# Mutating a helical minibinder against a BMC domain-containing protein

The site on this bacterial BMC domain-containing protein poses a mixed chemical problem. Leucine, proline and alanine form nonpolar patches among acidic side chains and exposed backbone, so a binder must cover the patches without stranding polar groups.

Target sequence: MEVNSIARGIEAADAMLKAAQVDLLEAKPVCPGKYIVLICGDVAAVQSSVAAGKTMAAHSVLDDFILPNVHPQVLTAISAATPLTLIKALGIIETFSIASLMVAADTAAKTGQVDLVEIRIGMGIGGKSFVTLTGDVASVESSVAAGVMLASERGMLVDKVVIPSPHDHLKRCLR

The starting binder has 65 residues and meets the target with two helices and their connecting loop.

Starting sequence: SEEERRREIRRIERRIERHEYLREIMERMIERNSDYDPEDVARVRRNLTESLERLREELRRLRAA

Structure prediction before any mutation:
């Protein structure tokens, strides 16, 4: 859930956690002056929680989305928990919105045998977001191609990149 | 400096705590949805464990200095 007021976003996050049994992944301000709340749980619990948050934040709600059966790697990539010692080919997807990126990352993880390395959401100006992923060249190409389809169709894709053999120093800088 | 080392220790401690919390969430998510590919689940579990071990090793080095 994305909210146009930091104060209303914090209030909404509290309401979301109280309305159902859900786990909080992220609750933080993002530029410019927006607030994001990410939760996970059973579909019914998430639906009730999001509904409570939308009621509390009302006119301040900019966006909300629910992604059922999200791939577990999406959680680890948000926390930067994936070790970089296994970097092979590198794929990068960048989108204009948080929701478009989360869908792209989930689709990429479900398509090819890739590891999501990092998801950064709401970074910098405009809420632009990106995901980095690694694996064999063919797997990375397949996962990137599938992952960008919806964002590209909706005009939300910023860029996509595949680097078949990244420089060793670049691999170290990524983590 | 000693101040920089102490800040880095606190930073790594917070990351360890977040990784442990994430592991708990991930295990609950996997338990709720049995449709996940077992090989994918095993890989994600291994990646999280390896990341946690690396953080704990770095913390040990910083505390020993």
């Amino acid at each position: 859930m994305e909210v146009n007021s930091i104060a209303r976003g914090i209030e909404a996050a509290d309401a979301m956690l109280k309305a159902a049994q859900v786990d909080l992944l992220e609750a933080k301000p993002v530029c410019p002056g927006k607030y994001i709340v990410l939760i996970c749980g059973d579909v019914a619990a998430v639906q009730s929680s999001v509904a409570a948050g939308k009621t509390m934040a009302a006119h301040s709600v900019l966006d909300d989305f629910i992604l059922p059966n999200v791939h577990p790697q999406v959680l680890t990539a948000i926390s930067a928990a994936t070790p970089l010692t296994l970097i092979k080919a590198l794929g990068i997807i960048e989108t204009f919105s948080i929701a478009s990126l989360m869908v792209a990352a989930d689709t990429a993880a479900k398509t090819g045998q890739v590891d999501l390395v990092e998801i950064r959401i709401g970074m910098g100006i405009g809420g632009k977001s990106f995901v980095t992923l690694t694996g064999d060249v063919a797997s990375v190409e397949s996962s990137v191609a599938a992952g960008v389809m919806l964002a590209s169709e909706r005009g939300m894709l910023v860029d996509k990149v595949v680097i078949p053999s990244p420089h060793d120093h670049l691999k170290r800088c990524l983590r | 400096s000693e101040e920089e080392r102490r800040r880095e220790i606190r930073r790594i401690e917070r990351r360890i705590e977040r990784h442990e919390y994430l592991r708990e969430i991930m295990e609950r998510m996997i338990e709720r949805n049995s449709d996940y590919d077992p090989e994918d689940v095993a890989r994600v579990r291994r990646n999280l464990t390896e990341s946690l071990e690396r953080l704990r090793e770095e913390l040990r080095r910083l505390r020993a200095a």

All structures and binding outcomes here are computed, and none comes from an experiment. Each round mutates the baseline, the best design so far. Mutated positions always belong to the binder.

## Round 1: Glu50 to Ile

Glu50, in helix 2, only grazes target Pro83. The mutation seems inconsequential for predicted binding and is not kept. Ile50 packs on the proline, but Ser51 leaves target Ala81, so gain and loss may cancel.

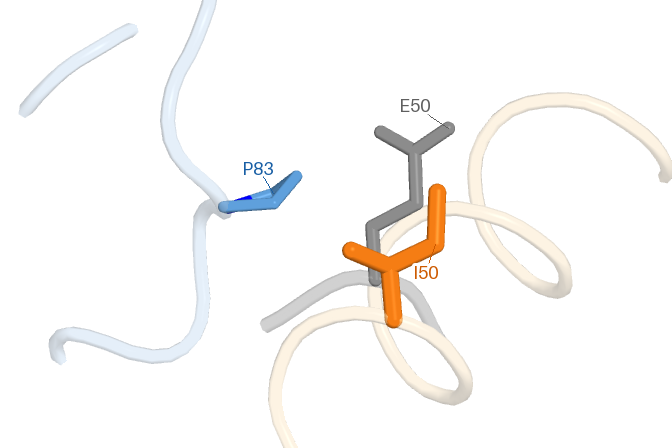
Glu50 to Ile beside target Pro83, with the old side chain gray, the new one orange and target residues blue. Here and below, any dashes link polar atoms that lie close in one sampled model; the text counts only contacts that most of the models share.

## Round 2: Leu22 to Val and Ile25 to Val

In helix 1, Leu22 rests on target Leu75, and Ile25 on target Asp23 and Leu25. The variant looks like a better binder in prediction and becomes the baseline. Val22 adds target Thr76, while Val25 trades target Leu25 for Cys40 and Leu75. Smaller side chains may seat the helix better, although neither is tested alone.

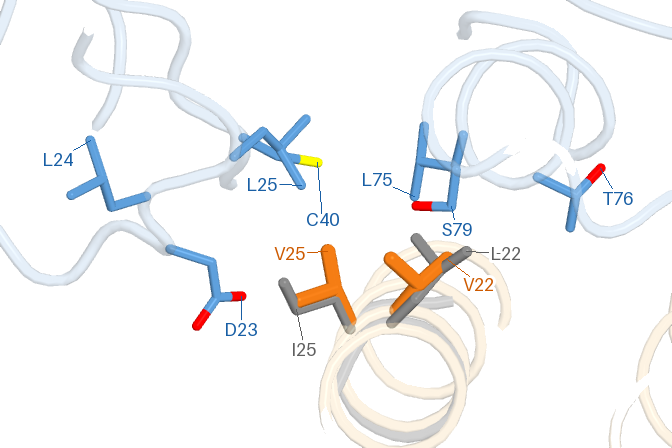
Leu22 to Val and Ile25 to Val near target Asp23, Leu25, Cys40, Leu75 and Thr76.

## Round 3: Met26 to Leu

Met26, in helix 1, lies against target Pro72. The mutation stabilizes the modelled complex and is carried forward. Leu26 packs on target Leu75 instead, and may cover this nonpolar spot at less cost in flexibility than methionine.

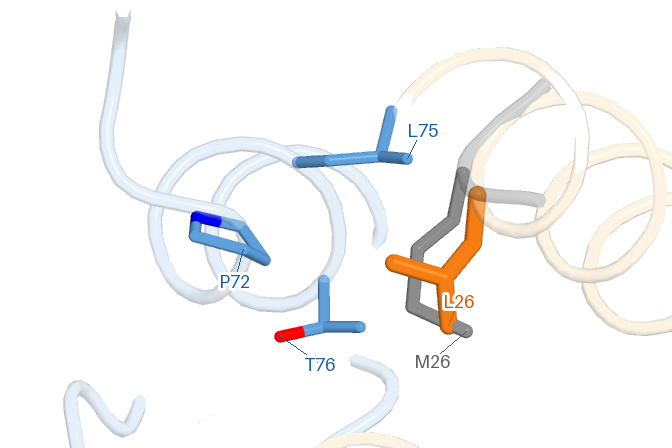
Met26 to Leu near target Pro72, Leu75 and Thr76.

## Round 4: His19 to Arg, Arg28 to Asn and Arg32 to Gln

Along helix 1, His19 contacts target Ala81, Arg28 forms a salt bridge with target Asp23, and Arg32 lies on target Gly41 and Asp42. Predicted binding is far worse than that of the baseline. Arg19 only skims the target loop, while Asn28 and Gln32 hydrogen-bond to target Asp23 and the Asp42 backbone, respectively. Neutral amides may be poor substitutes for arginine beside these acids.

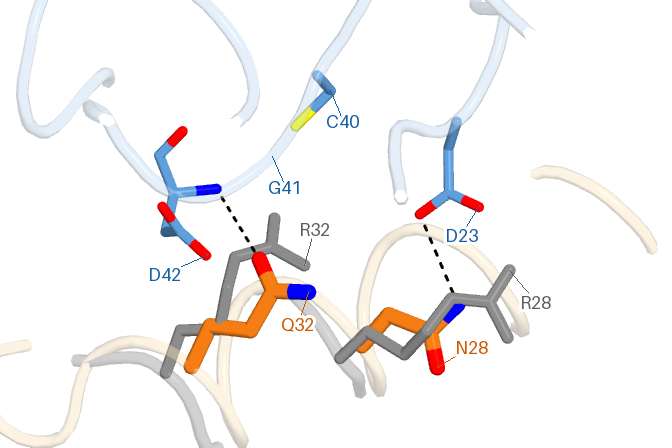
Arg28 to Asn and Arg32 to Gln near target Asp23, Gly41 and Asp42.

## Round 5: Val25 to Trp, Arg28 to Ile and Asn47 to Lys

Val25 touches target Asp23, Leu25 and Leu75, and Arg28 pairs with the same aspartate. Asn47, in helix 2, contacts target Pro83 and hydrogen-bonds to target Asp115. Swap in all three and the predicted binder ends up far weaker. No reliable bound arrangement emerges, so crowding by tryptophan and loss of the salt bridge remain conjectures.

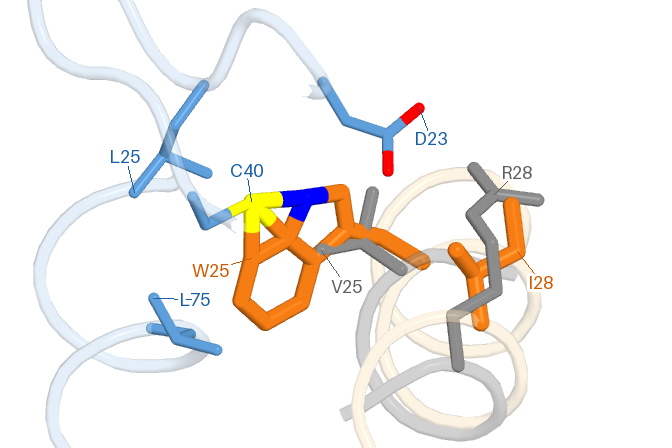
Val25 to Trp and Arg28 to Ile near target Asp23, Leu25 and Leu75.

## Round 6: Glu17 to Arg and Arg18 to Phe

In helix 1, Glu17 has no lasting target contact, whereas Arg18 pairs with target Glu26 and hydrogen-bonds to target Ser79 and the Leu25 backbone. The predicted effect is weaker binding. Arg17 also stays clear, and Phe18 packs on target Ile78 and Ser79, probably a poor exchange for the polar bonds.

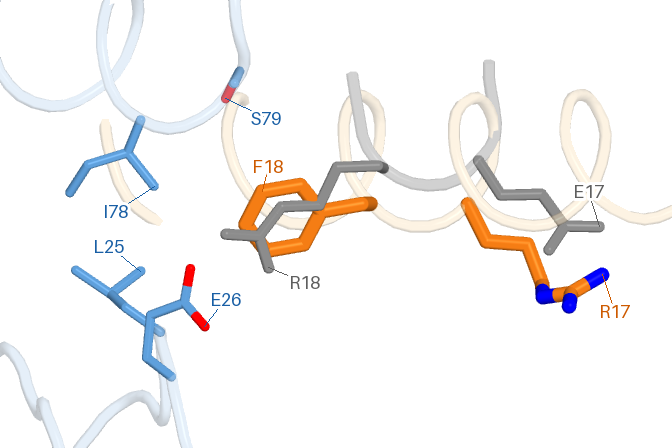
Glu17 to Arg and Arg18 to Phe near target Leu25, Glu26, Ile78 and Ser79.

## Round 7: Arg18 to Phe

Here only Arg18, the partner of target Leu25, Glu26 and Ser79, changes. The mutation seems unfavorable to predicted binding. Phe18 merely rests on target Ser79, suggesting that losing arginine's charge and hydrogen bonds is enough to do harm.

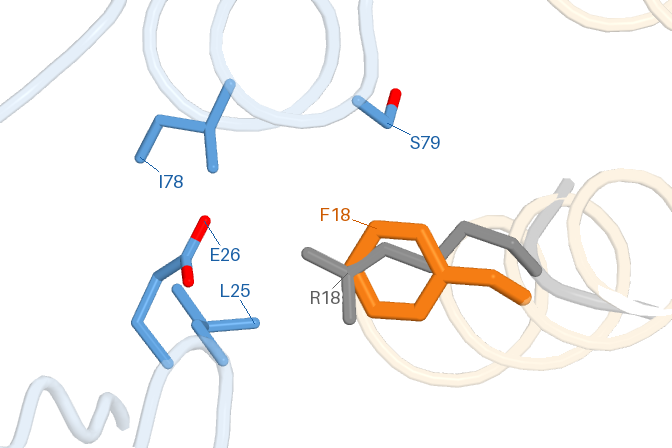
Arg18 to Phe near target Leu25, Glu26 and Ser79.

## Round 8: His19 to Gln

His19 sits against target Ala81. The glutamine variant looks like a worse binder in prediction. Gln19 keeps that contact and adds a hydrogen bond to the backbone of target Ser79. Other packing shifts, but the contacts do not clearly explain the decline.

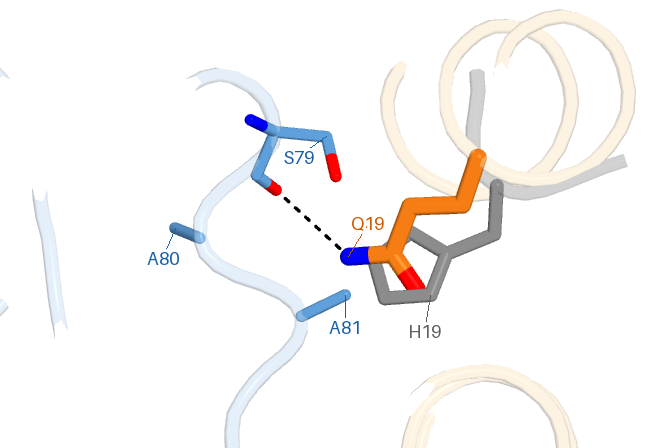
His19 to Gln near target Ser79, Ala80 and Ala81.

## Round 9: Glu24 to Gly and Val44 to Ala

Glu24, in helix 1, makes no persistent target contact, while Val44, in helix 2, covers target Pro72 and Gln73. The pair destabilizes the modelled complex. Gly24 makes no contact either, and Ala44 only brushes target Pro72 and Thr76. Thinner packing may be responsible, and glycine may also loosen the helix.

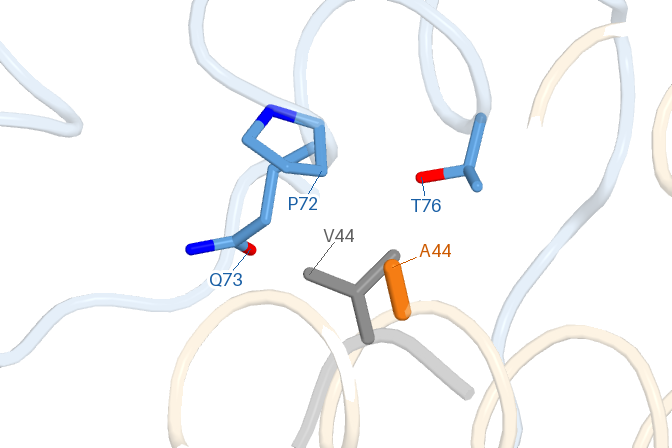
Val44 to Ala near target Pro72, Gln73 and Thr76.

## Round 10: Arg15 to Val, Val22 to His and Arg28 to His

Arg15, in helix 1, lies near the like charge of target Arg175. Val22 touches target Leu75 and Ser79, and Arg28 pairs with target Asp23. Computed binding is far worse than the baseline's. Val15 loses touch with the target, His22 hydrogen-bonds to target Ser79 but leaves Leu75, and His28 hydrogen-bonds to target Asp23. Lost nonpolar packing and charge pairing may outweigh any relief from repulsion.

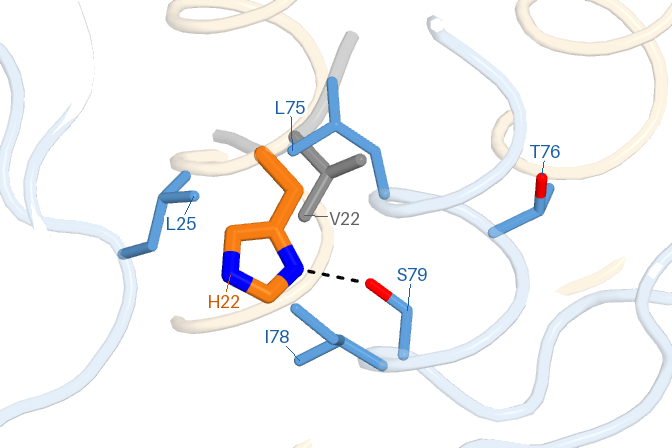
Val22 to His near target Leu75, Thr76 and Ser79.

## Round 11: Val44 to Ile and Glu50 to Lys

Val44 packs on target Pro72 and Gln73, and in this baseline Glu50 rests on target Pro83. With both swaps, the binder ends up far weaker in prediction. Ile44 keeps the same partners and Lys50 holds none, which does not readily explain so large a drop.

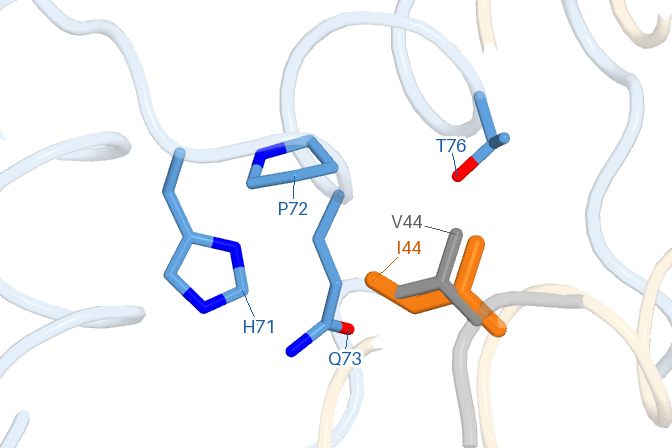
Val44 to Ile near target His71, Pro72 and Gln73.

## Round 12: His19 to Leu, Arg28 to Asp and Arg43 to Val

His19 touches target Ala81, while Arg28 and Arg43 (helix 2) pair with target Asp23 and Asp115, respectively. Binding is expected to become far weaker. The binder finds no dependable placement, plausibly because both salt bridges vanish and Asp28 would face another acid.

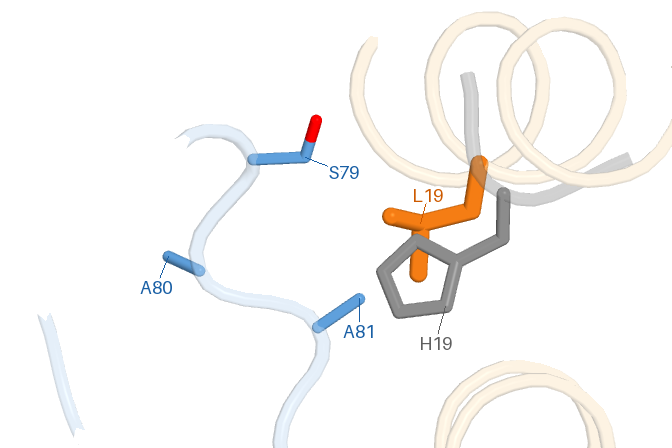
His19 to Leu near target Ser79, Ala80 and Ala81.

## Round 13: Tyr21 to Lys and Glu50 to Val

Tyr21, in helix 1, hydrogen-bonds to the backbone of target Leu24, and Glu50 contacts target Pro83. The combination seems unfavorable to modelled binding. Val50 retains its contact, but Lys21 scarcely reaches target Leu24 and Arg18 loses its bond to target Leu25. Weaker anchoring to this strand may be the cause.

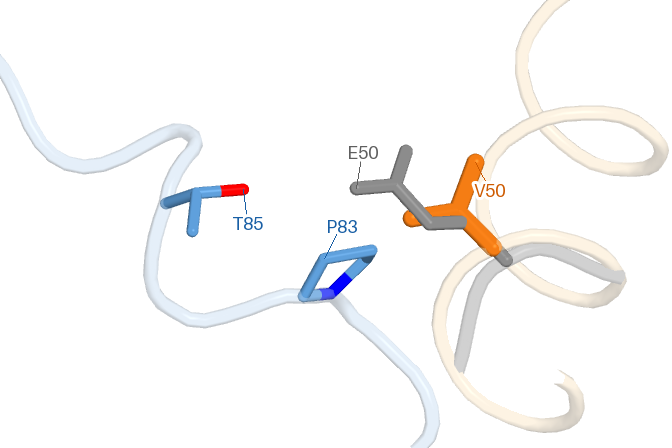
Glu50 to Val near target Pro83 and Thr85.

## Round 14: Val44 to Ala

Val44, which covers target Pro72 and Gln73, now changes alone. The variant looks like a worse binder in the model. Ala44 retains only the proline, and Glu50 and Ser51 leave target Pro83, suggesting that valine's bulk helps seat helix 2.

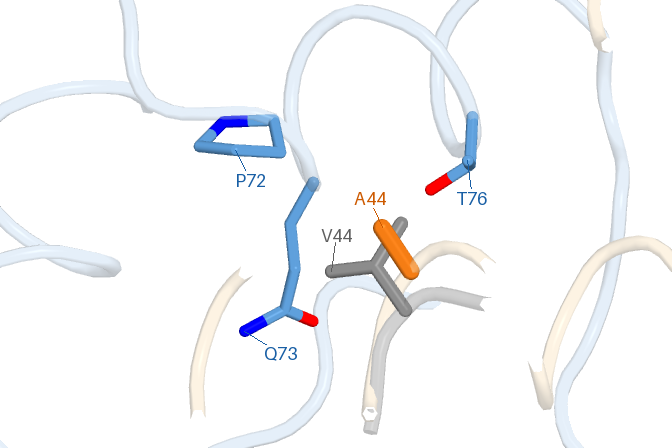
Val44 to Ala beside target Pro72, Gln73 and Thr76.

## Round 15: Arg43 to Met and Ser51 to Thr

In helix 2, Arg43 pairs with target Asp115, and Ser51 lies against target Ala81 and Pro83. The mutations greatly destabilize the predicted complex. No trustworthy binding geometry results, so the missing salt bridge and crowding by threonine are only possible causes.

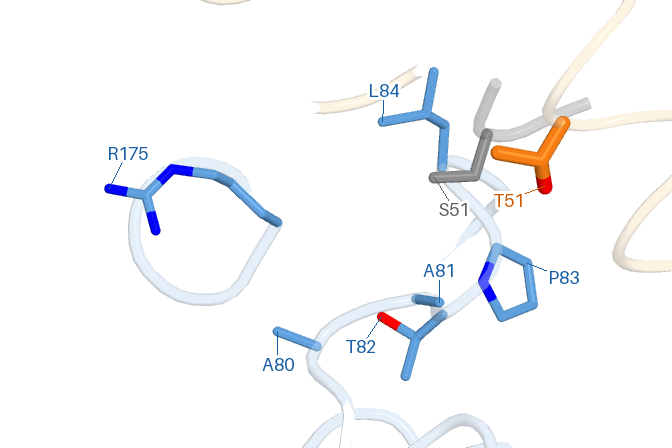
Ser51 to Thr near target Ala81, Thr82 and Pro83.

## Round 16: Arg18 to Lys and Asp40 to Gly

Arg18 bonds to target Leu25, Glu26 and Ser79, while Asp40, in helix 2, hydrogen-bonds to target His71. Predicted binding falls far below the baseline's. Lys18 only packs on target Ser79, and Gly40 holds no contact. Lysine keeps the charge but apparently cannot reproduce arginine's spread of bonds, though either mutation could dominate.

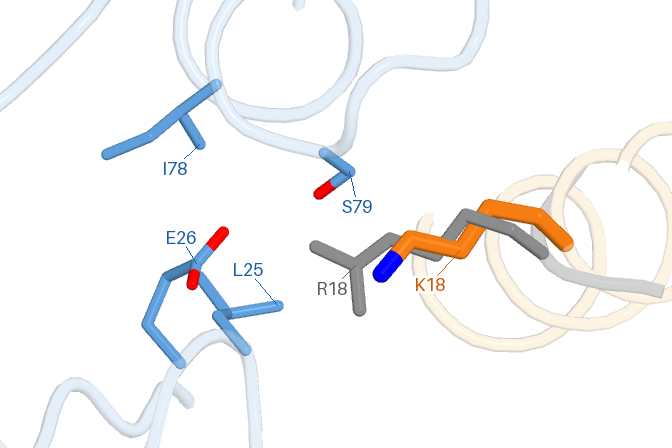
Arg18 to Lys near target Leu25, Glu26 and Ser79.

## Round 17: Val22 to Asp

Val22 lies against target Leu75 and Ser79. Swap in aspartate and the modelled binder ends up weaker. Asp22 still touches the leucine and hydrogen-bonds to the serine, but that bond probably cannot repay the cost of placing a charge against nonpolar surface.

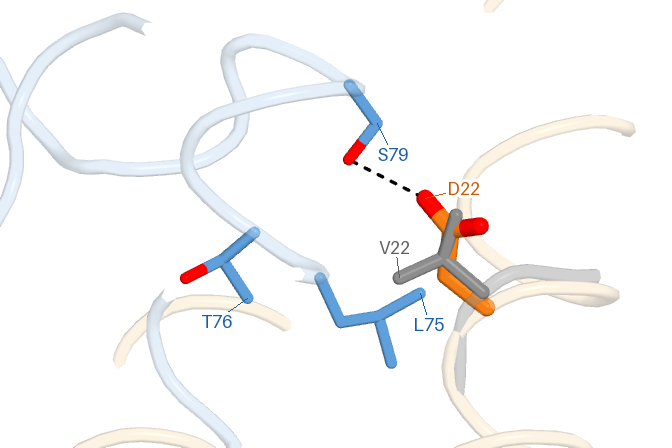
Val22 to Asp near target Leu75, Thr76 and Ser79.

## Round 18: His19 to Gln, Asn47 to Met and Leu48 to Phe

His19 contacts target Ala81, Asn47 meets target Pro83 and Asp115, and Leu48, in helix 2, hardly reaches target Ala81. The predicted effect is far stronger binding, and all three mutations are kept. Gln19 hydrogen-bonds to the backbone of target Ser79 and Ala80. Met47 spreads over target Thr76, Thr82, Pro83 and Asp115, and Phe48 covers target Leu75, Thr76 and Ala81. Since Gln19 alone fares worse, the gain probably depends on the broader helix 2 packing, though individual contributions are unresolved.

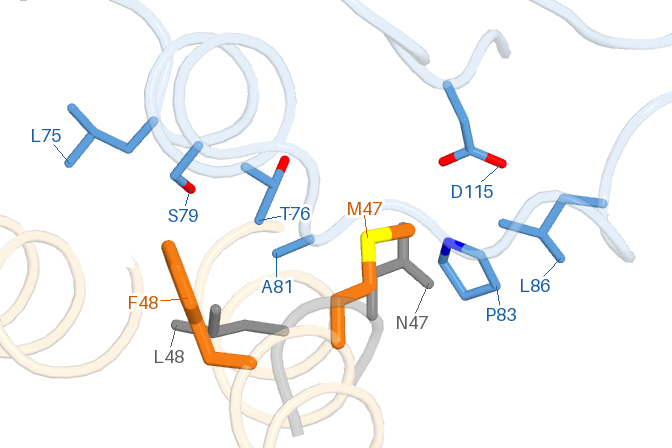
Asn47 to Met and Leu48 to Phe near target Leu75, Thr76, Ala81, Pro83 and Asp115.

## The resulting design

The best design comes from round 18 and differs from the start by Gln19, Val22, Val25, Leu26, Met47 and Phe48. It is predicted to bind far better than the start, with a confidently modelled interface.

Final sequence: SEEERRREIRRIERRIERQEYVREVLERMIERNSDYDPEDVARVRRMFTESLERLREELRRLRAA

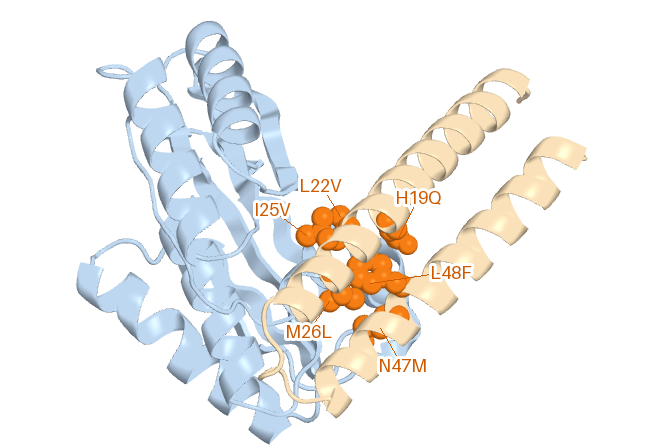
The whole final complex, with the target pale blue, the binder pale orange and side chains that differ from the start as orange spheres.

## What the target wants from a binder

The predictions favor a nonpolar core over target Pro72, Leu75, Thr76, Ala81 and Pro83. Helix 1 supplies compact Val22 and Val25, plus Leu26 and Met29. Helix 2 supplies Val44 and the larger Met47 and Phe48, a pair tested only together with Gln19.

Around this core they favor polar anchors, most clearly Arg18 against target Glu26 and nearby backbone. Arg28 and Arg43 pair with target Asp23 and Asp115, Asp40 bonds to target His71, and Tyr21 bonds to the backbone of target Leu24. The case for these four is less direct, because each changes only alongside other mutations.

The predictions argue against an aromatic replacement for Arg18, an acid at binder position 22, shrinking Val44 and, more tentatively, removing the arginines that face the target's aspartates.